The target is a COX assembly mitochondrial protein from Zingiberales.

Target sequence: MGIEEGGGGASVAIPSGCGSLHRALLECHRRAGDPRQRSVLCRHLNRSLAECVVAECCPEESEAVRSLCSSAGTALKRSQCQRAQLALSVCLSSHQLPDS

Starting antibody Fv, numbered sequentially along each chain: VH: EVQLQQSGPELVQPGASVKISCKTSGYDISRLSLHWVKQSHGKSLEWIGGIFPKVDATSYKQSFKDKATLTVDKSSSTAYMELNSLTSEDSAVYYCATGRHKYWGQGTLVTVSA VL: DILLTQSPAILSVSPGERVSFSCRASQSVYFRLHWFQQRINGSPRLLIEYTSSLQSGIPSRFSGSGSGTDFTLTINSVESEDIADYYCQQSEEYPVTFGSGTKLEIK

All structures and binding effects described here are computed predictions, not measurements.

## Candidate 1: heavy 52

Heavy Phe52→Tyr, in CDR-H2, gives a predicted better binder. Both rings rest against the target's Ala64, Ser67 and Leu68, but tyrosine adds a hydrogen bond to Ser67. The hydroxyl probably helps by supplying a polar contact at no cost in packing. This becomes the best design so far.

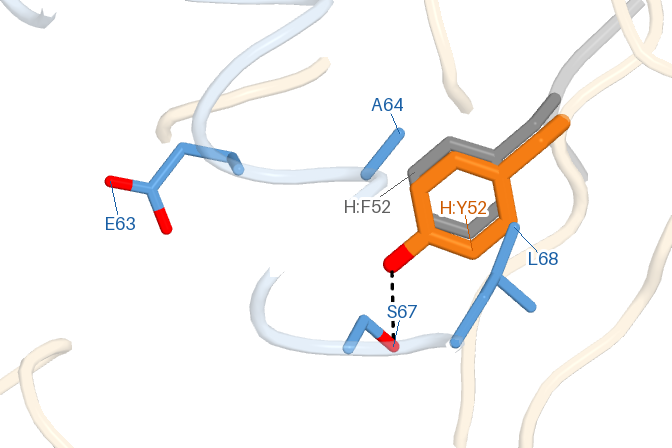
Heavy Phe52→Tyr, with the old side chain gray, the new one orange, and target Glu63, Ala64, Ser67 and Leu68 blue. Throughout, dashed lines are the polar contacts of just the one model drawn; the text goes by what most predictions agree on, which may be fewer bonds.

## Candidate 2: heavy 52 and 55, light 32

With heavy Tyr52→Trp, heavy Val55→Ile and light Arg32→Ala introduced, predicted affinity falls. Tryptophan loses the hydrogen bond to target Ser67 and the contact with Leu68, while isoleucine shifts its packing from target Arg83 to Ala84. Alanine gives up all of arginine's contacts, including a hydrogen bond to target Ser62 and a salt bridge to Glu63. The blame cannot be apportioned, and none of the changes is kept.

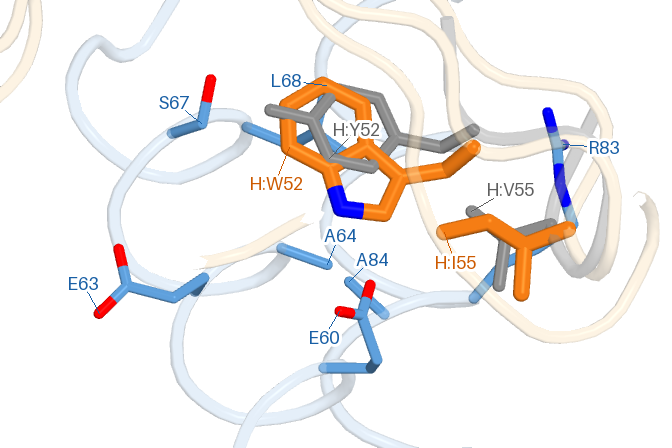
Heavy Tyr52→Trp and Val55→Ile, with target residues including Ser67, Leu68, Arg83 and Ala84.

## Candidate 3: heavy 101

Heavy His101→Phe leaves modelled engagement of the target about the same. Although this position lies in CDR-H3, neither ring makes steady contact with the target. Histidine stays.

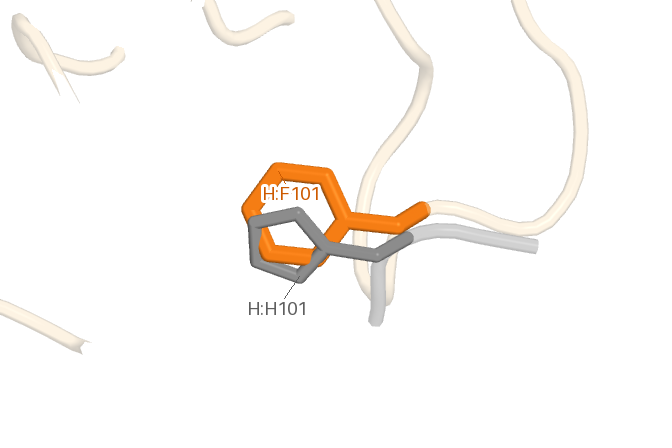
Heavy His101→Phe, with no target residue close enough to be drawn.

## Candidate 4: heavy 100

The sequence containing heavy Arg100→Lys is expected to bind about as tightly as the best design so far. Lysine still touches target Pro59 but lacks arginine's salt bridge to Glu60 and its contact with Glu63, which suggests that these contribute little. The change is not adopted.

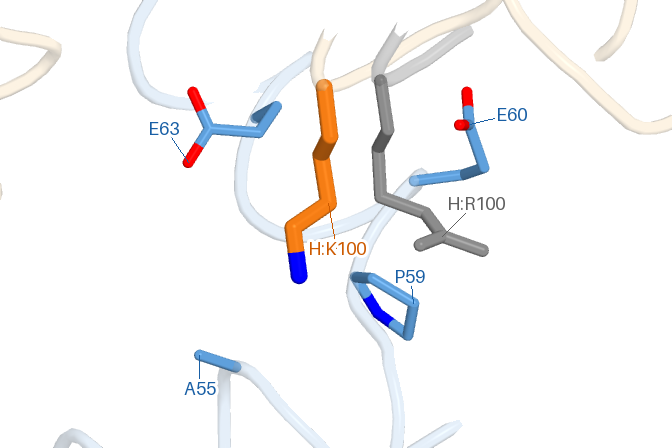
Heavy Arg100→Lys, with target Ala55, Pro59, Glu60 and Glu63.

## Candidate 5: heavy 32, 52 and 100

Together, heavy Leu32→Trp, Tyr52→Leu and Arg100→Lys reduce predicted binding. Tryptophan lies against target Glu60 as leucine did, and lysine pairs with target Glu56 instead of Glu60. Heavy Leu52 touches only target Leu68, losing Ala64 and Ser67. Removing the tyrosine is a plausible cause, though it is not tested alone. All three changes are dropped.

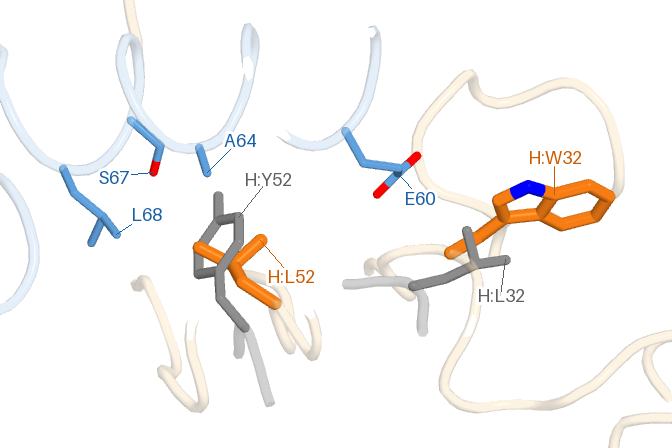
Heavy Tyr52→Leu and Leu32→Trp, with target Glu60, Ala64, Ser67 and Leu68.

## Candidate 6: heavy 33

Heavy Ser33→Thr, in CDR-H1, is predicted to be a neutral change. Threonine retains a hydroxyl and preserves both hydrogen bonds to target Glu60, one of them involving backbone. Its extra methyl brings no evident benefit, and serine stays.

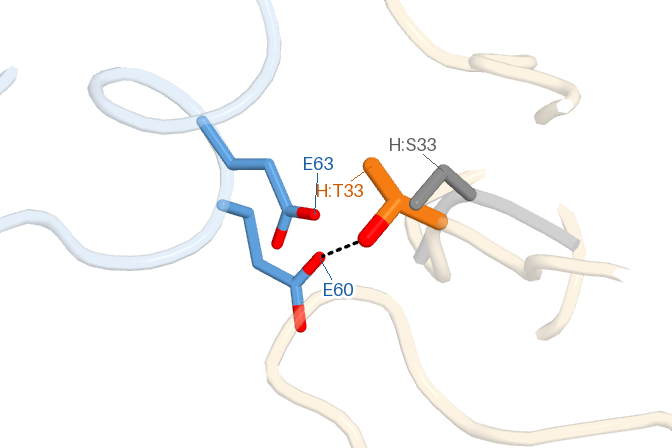
Heavy Ser33→Thr, with target Glu60 and Glu63.

## Candidate 7: light 92

With light Glu92→Asp introduced in CDR-L3, computed affinity holds steady. The shorter acid keeps both the salt bridge and the backbone hydrogen bond to target Arg66, so either length appears to serve. Glutamate remains in the best design so far.

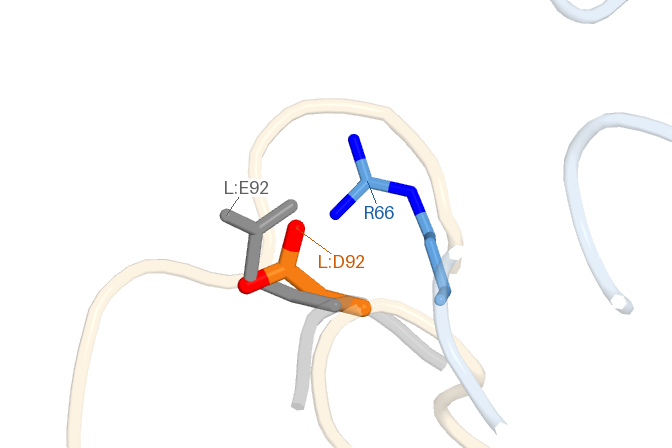
Light Glu92→Asp, with target Arg66.

## Candidate 8: light 31

The predicted outcome of light Phe31→Ile, in CDR-L1, is essentially no change in binding. Phenylalanine lies across target Glu51, Cys52 and Ala55, whereas isoleucine reaches only Glu51. In this design the smaller footprint seems to cost little. Phenylalanine is retained.

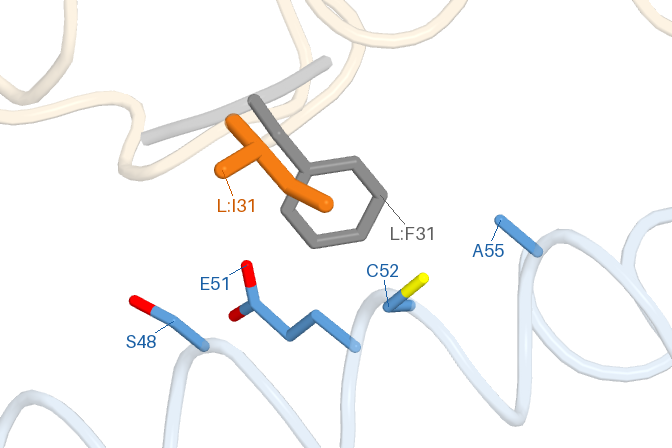
Light Phe31→Ile, with target Ser48, Glu51, Cys52 and Ala55.

## Candidate 9: heavy 32

The sequence containing heavy Leu32→Phe binds with about unchanged tightness in the model. Both side chains lean on target Glu60, and the larger ring finds no additional partner. Leucine stays.

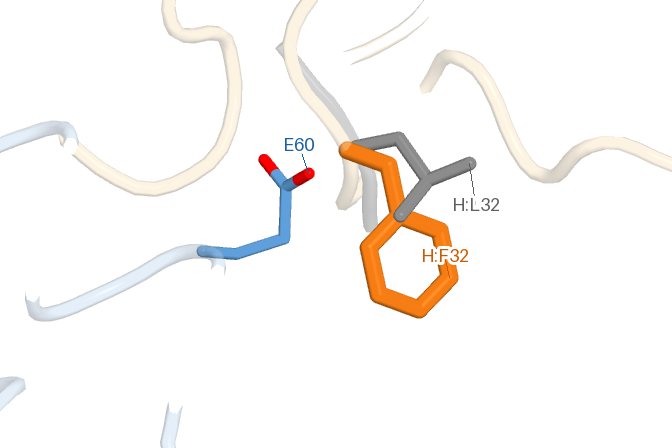
Heavy Leu32→Phe, with target Glu60.

## Candidate 10: heavy 55

Heavy Val55→Leu does essentially nothing to predicted binding. The backbone hydrogen bond to target Arg83 survives, while packing moves from Arg83 to Ala84. Nearby, heavy Thr58 gains a backbone hydrogen bond to target Lys77, and heavy Lys54 loses its salt bridge to target Glu61. These shifts may offset each other, and valine stays.

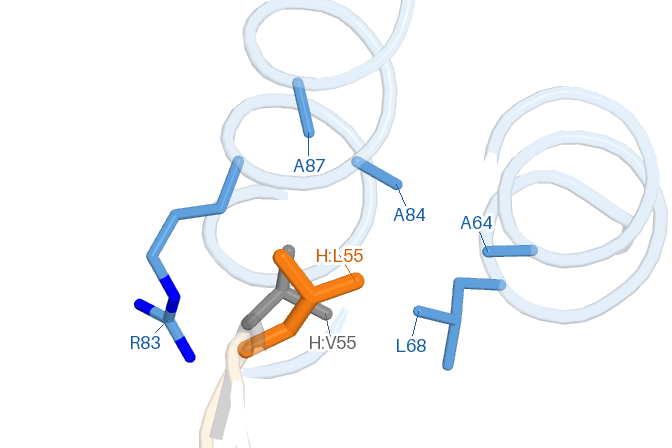
Heavy Val55→Leu, with target Ala64, Leu68, Arg83, Ala84 and Ala87.

## Candidate 11: heavy 55, 56 and 58

Heavy Val55→Tyr, Asp56→Gln and Thr58→Ser are probably neutral as a set, by prediction. Tyrosine spreads over target Ala64, Leu68, Arg83, Ala84 and Ala87. Position 56 moves its backbone hydrogen bond from target Arg83 to Gln80, and serine forms one with target Lys77, but the salt bridge from heavy Lys54 to target Glu61 disappears. Broader contact does not guarantee a gain, and the set is not kept.

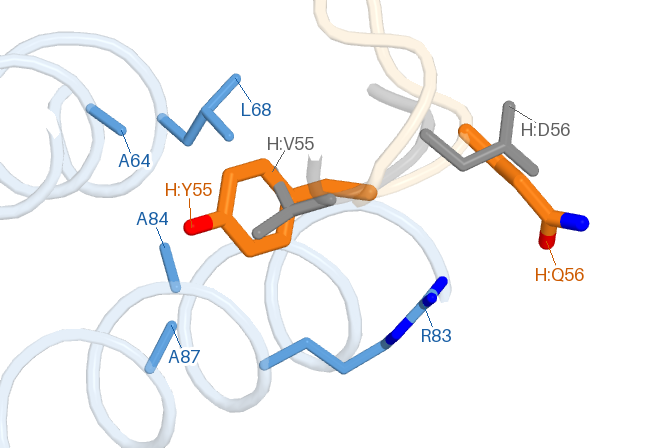
Heavy Val55→Tyr and Asp56→Gln, with target Ala64, Leu68, Arg83, Ala84 and Ala87.

## Candidate 12: heavy 32, 56 and 59

With heavy Leu32→Asn, Asp56→Tyr and Ser59→Glu introduced, expected affinity stays level. Asparagine only grazes target Glu60, and position 56 again switches its backbone hydrogen bond from target Arg83 to Gln80. Glutamate trades serine's hydrogen bond to target Ser67 for a salt bridge to Lys77. The exchanges may roughly cancel, and none is carried forward.

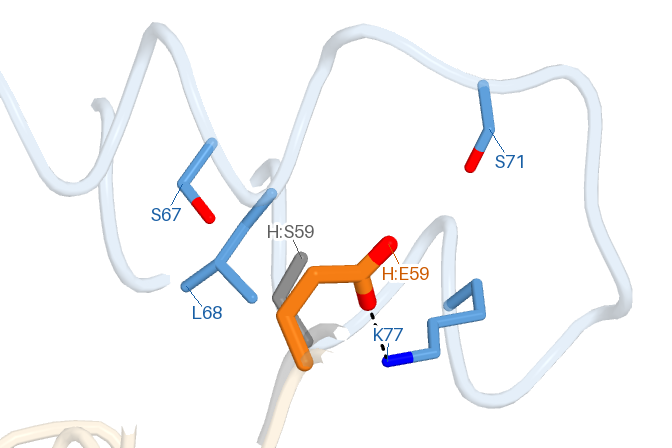
Heavy Ser59→Glu, with target Ser67, Leu68, Ser71 and Lys77.

## Candidate 13: heavy 100, light 30 and 92

The outcome of heavy Arg100→Lys, light Tyr30→Asp and light Glu92→Asp is a predicted improvement in binding. Heavy Lys100 keeps only the contact with target Pro59, and light Asp92 preserves the pairing with target Arg66. Where light Tyr30 hardly reached target Ser48, aspartate forms a hydrogen bond, despite the like charge of target Glu51 nearby. Light Phe31 also exchanges target Ala55 for Leu21.

The other two changes were neutral individually, which points toward light Asp30, but a combined effect cannot be excluded. All three enter the best design so far.

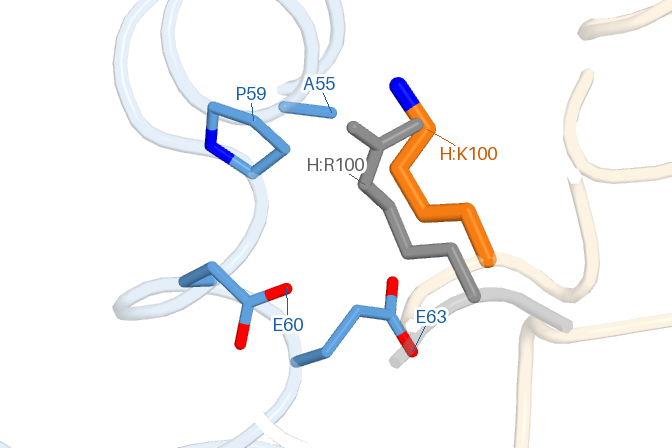
Heavy Arg100→Lys, with target Ala55, Pro59, Glu60 and Glu63.

## Candidate 14: light 51

The sequence containing light Thr51→Ile, in CDR-L2, is predicted to bind more tightly. Neither residue makes steady contact with the target, so the contacts do not explain the gain. Isoleucine joins the best design so far.

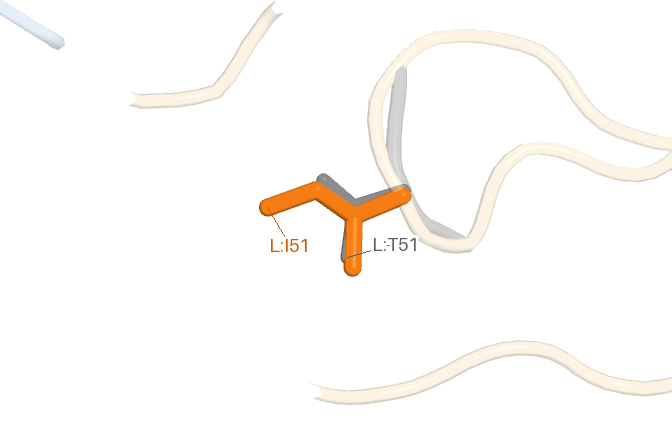
Light Thr51→Ile, with no target residue close enough to be drawn.

## Candidate 15: heavy 31, 33 and 53

Heavy Arg31→Lys, Ser33→Thr and Pro53→Thr make essentially no difference to computed binding. Position 31 still only brushes target Glu60, position 33 keeps both hydrogen bonds to it, and position 53 stays clear of the target. Elsewhere, heavy His35 replaces light Tyr94 as a hydrogen-bond partner of target Glu63. The changes are not kept.

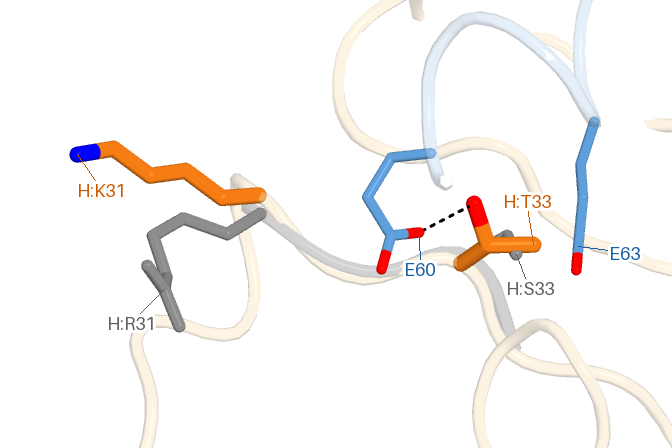
Heavy Ser33→Thr and Arg31→Lys, with target Glu60 and Glu63.

## Candidate 16: light 31

Light Phe31→Ile, made on the current best design, gives a predicted far worse binder. Here phenylalanine covers target Leu21, Ser48, Glu51 and Cys52, while isoleucine holds no steady contact. The hydrogen bond from light Asp30 to target Ser48 also vanishes, as does the packing of light Tyr50 against target Glu56.

The same change was neutral in candidate 8, so the intervening changes seem to have made this region depend on the ring. A substitution tolerated in one design needs testing again in another. Phenylalanine stays.

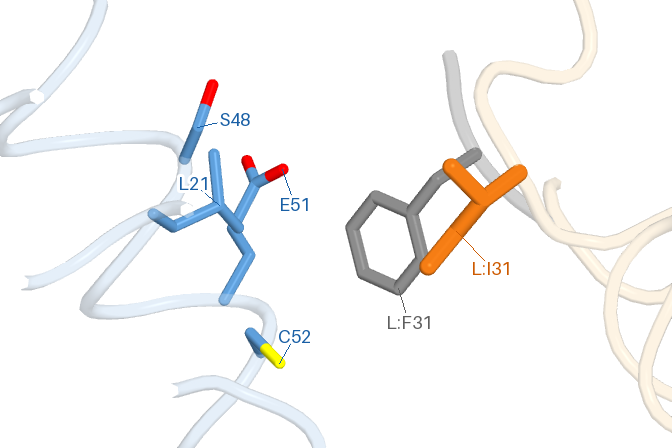
Light Phe31→Ile, with target Leu21, Ser48, Glu51 and Cys52.

## The resulting design

The overall best is candidate 14, carrying heavy Phe52→Tyr and Arg100→Lys with light Tyr30→Asp, Thr51→Ile and Glu92→Asp. It is predicted to bind far better than the starting antibody, and its interface is modelled with confidence.

Final sequence: VH: EVQLQQSGPELVQPGASVKISCKTSGYDISRLSLHWVKQSHGKSLEWIGGIYPKVDATSYKQSFKDKATLTVDKSSSTAYMELNSLTSEDSAVYYCATGKHKYWGQGTLVTVSA VL: DILLTQSPAILSVSPGERVSFSCRASQSVDFRLHWFQQRINGSPRLLIEYISSLQSGIPSRFSGSGSGTDFTLTINSVESEDIADYYCQQSDEYPVTFGSGTKLEIK

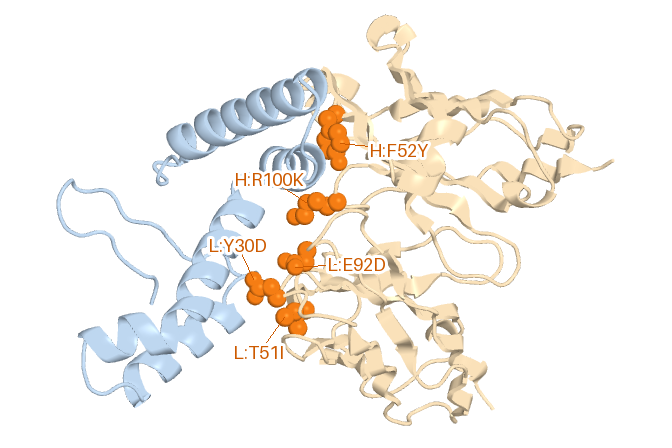
The final complex, with the target pale blue, the binder pale orange, and side chains that differ from the start as orange spheres.

## What this target wants

The predictions favor aromatic rings at two sites on this largely helical surface. Tyrosine at heavy 52 covers target Ala64, Ser67 and Leu68 and hydrogen-bonds to Ser67. Phenylalanine at light 31 covers target Leu21, Ser48, Glu51 and Cys52, with light Asp30 beside it bonding to Ser48. Isoleucine is also favored at light 51, for reasons the contacts do not reveal.

Around these, the favored designs keep serine or threonine at heavy 33 for target Glu60, either acid at light 92 for target Arg66, and tyrosine at light 94 against target Glu63, Arg66 and Ser67. Heavy 100 accepts arginine or lysine, while extra bulk at heavy 32, 55 or 101 brings no predicted gain.

Above all, the predictions argue against replacing light Phe31 with isoleucine once the other favored changes are present. They also suggest avoiding tryptophan or leucine at heavy 52 and alanine at light 32, although each of these was tested only alongside other changes.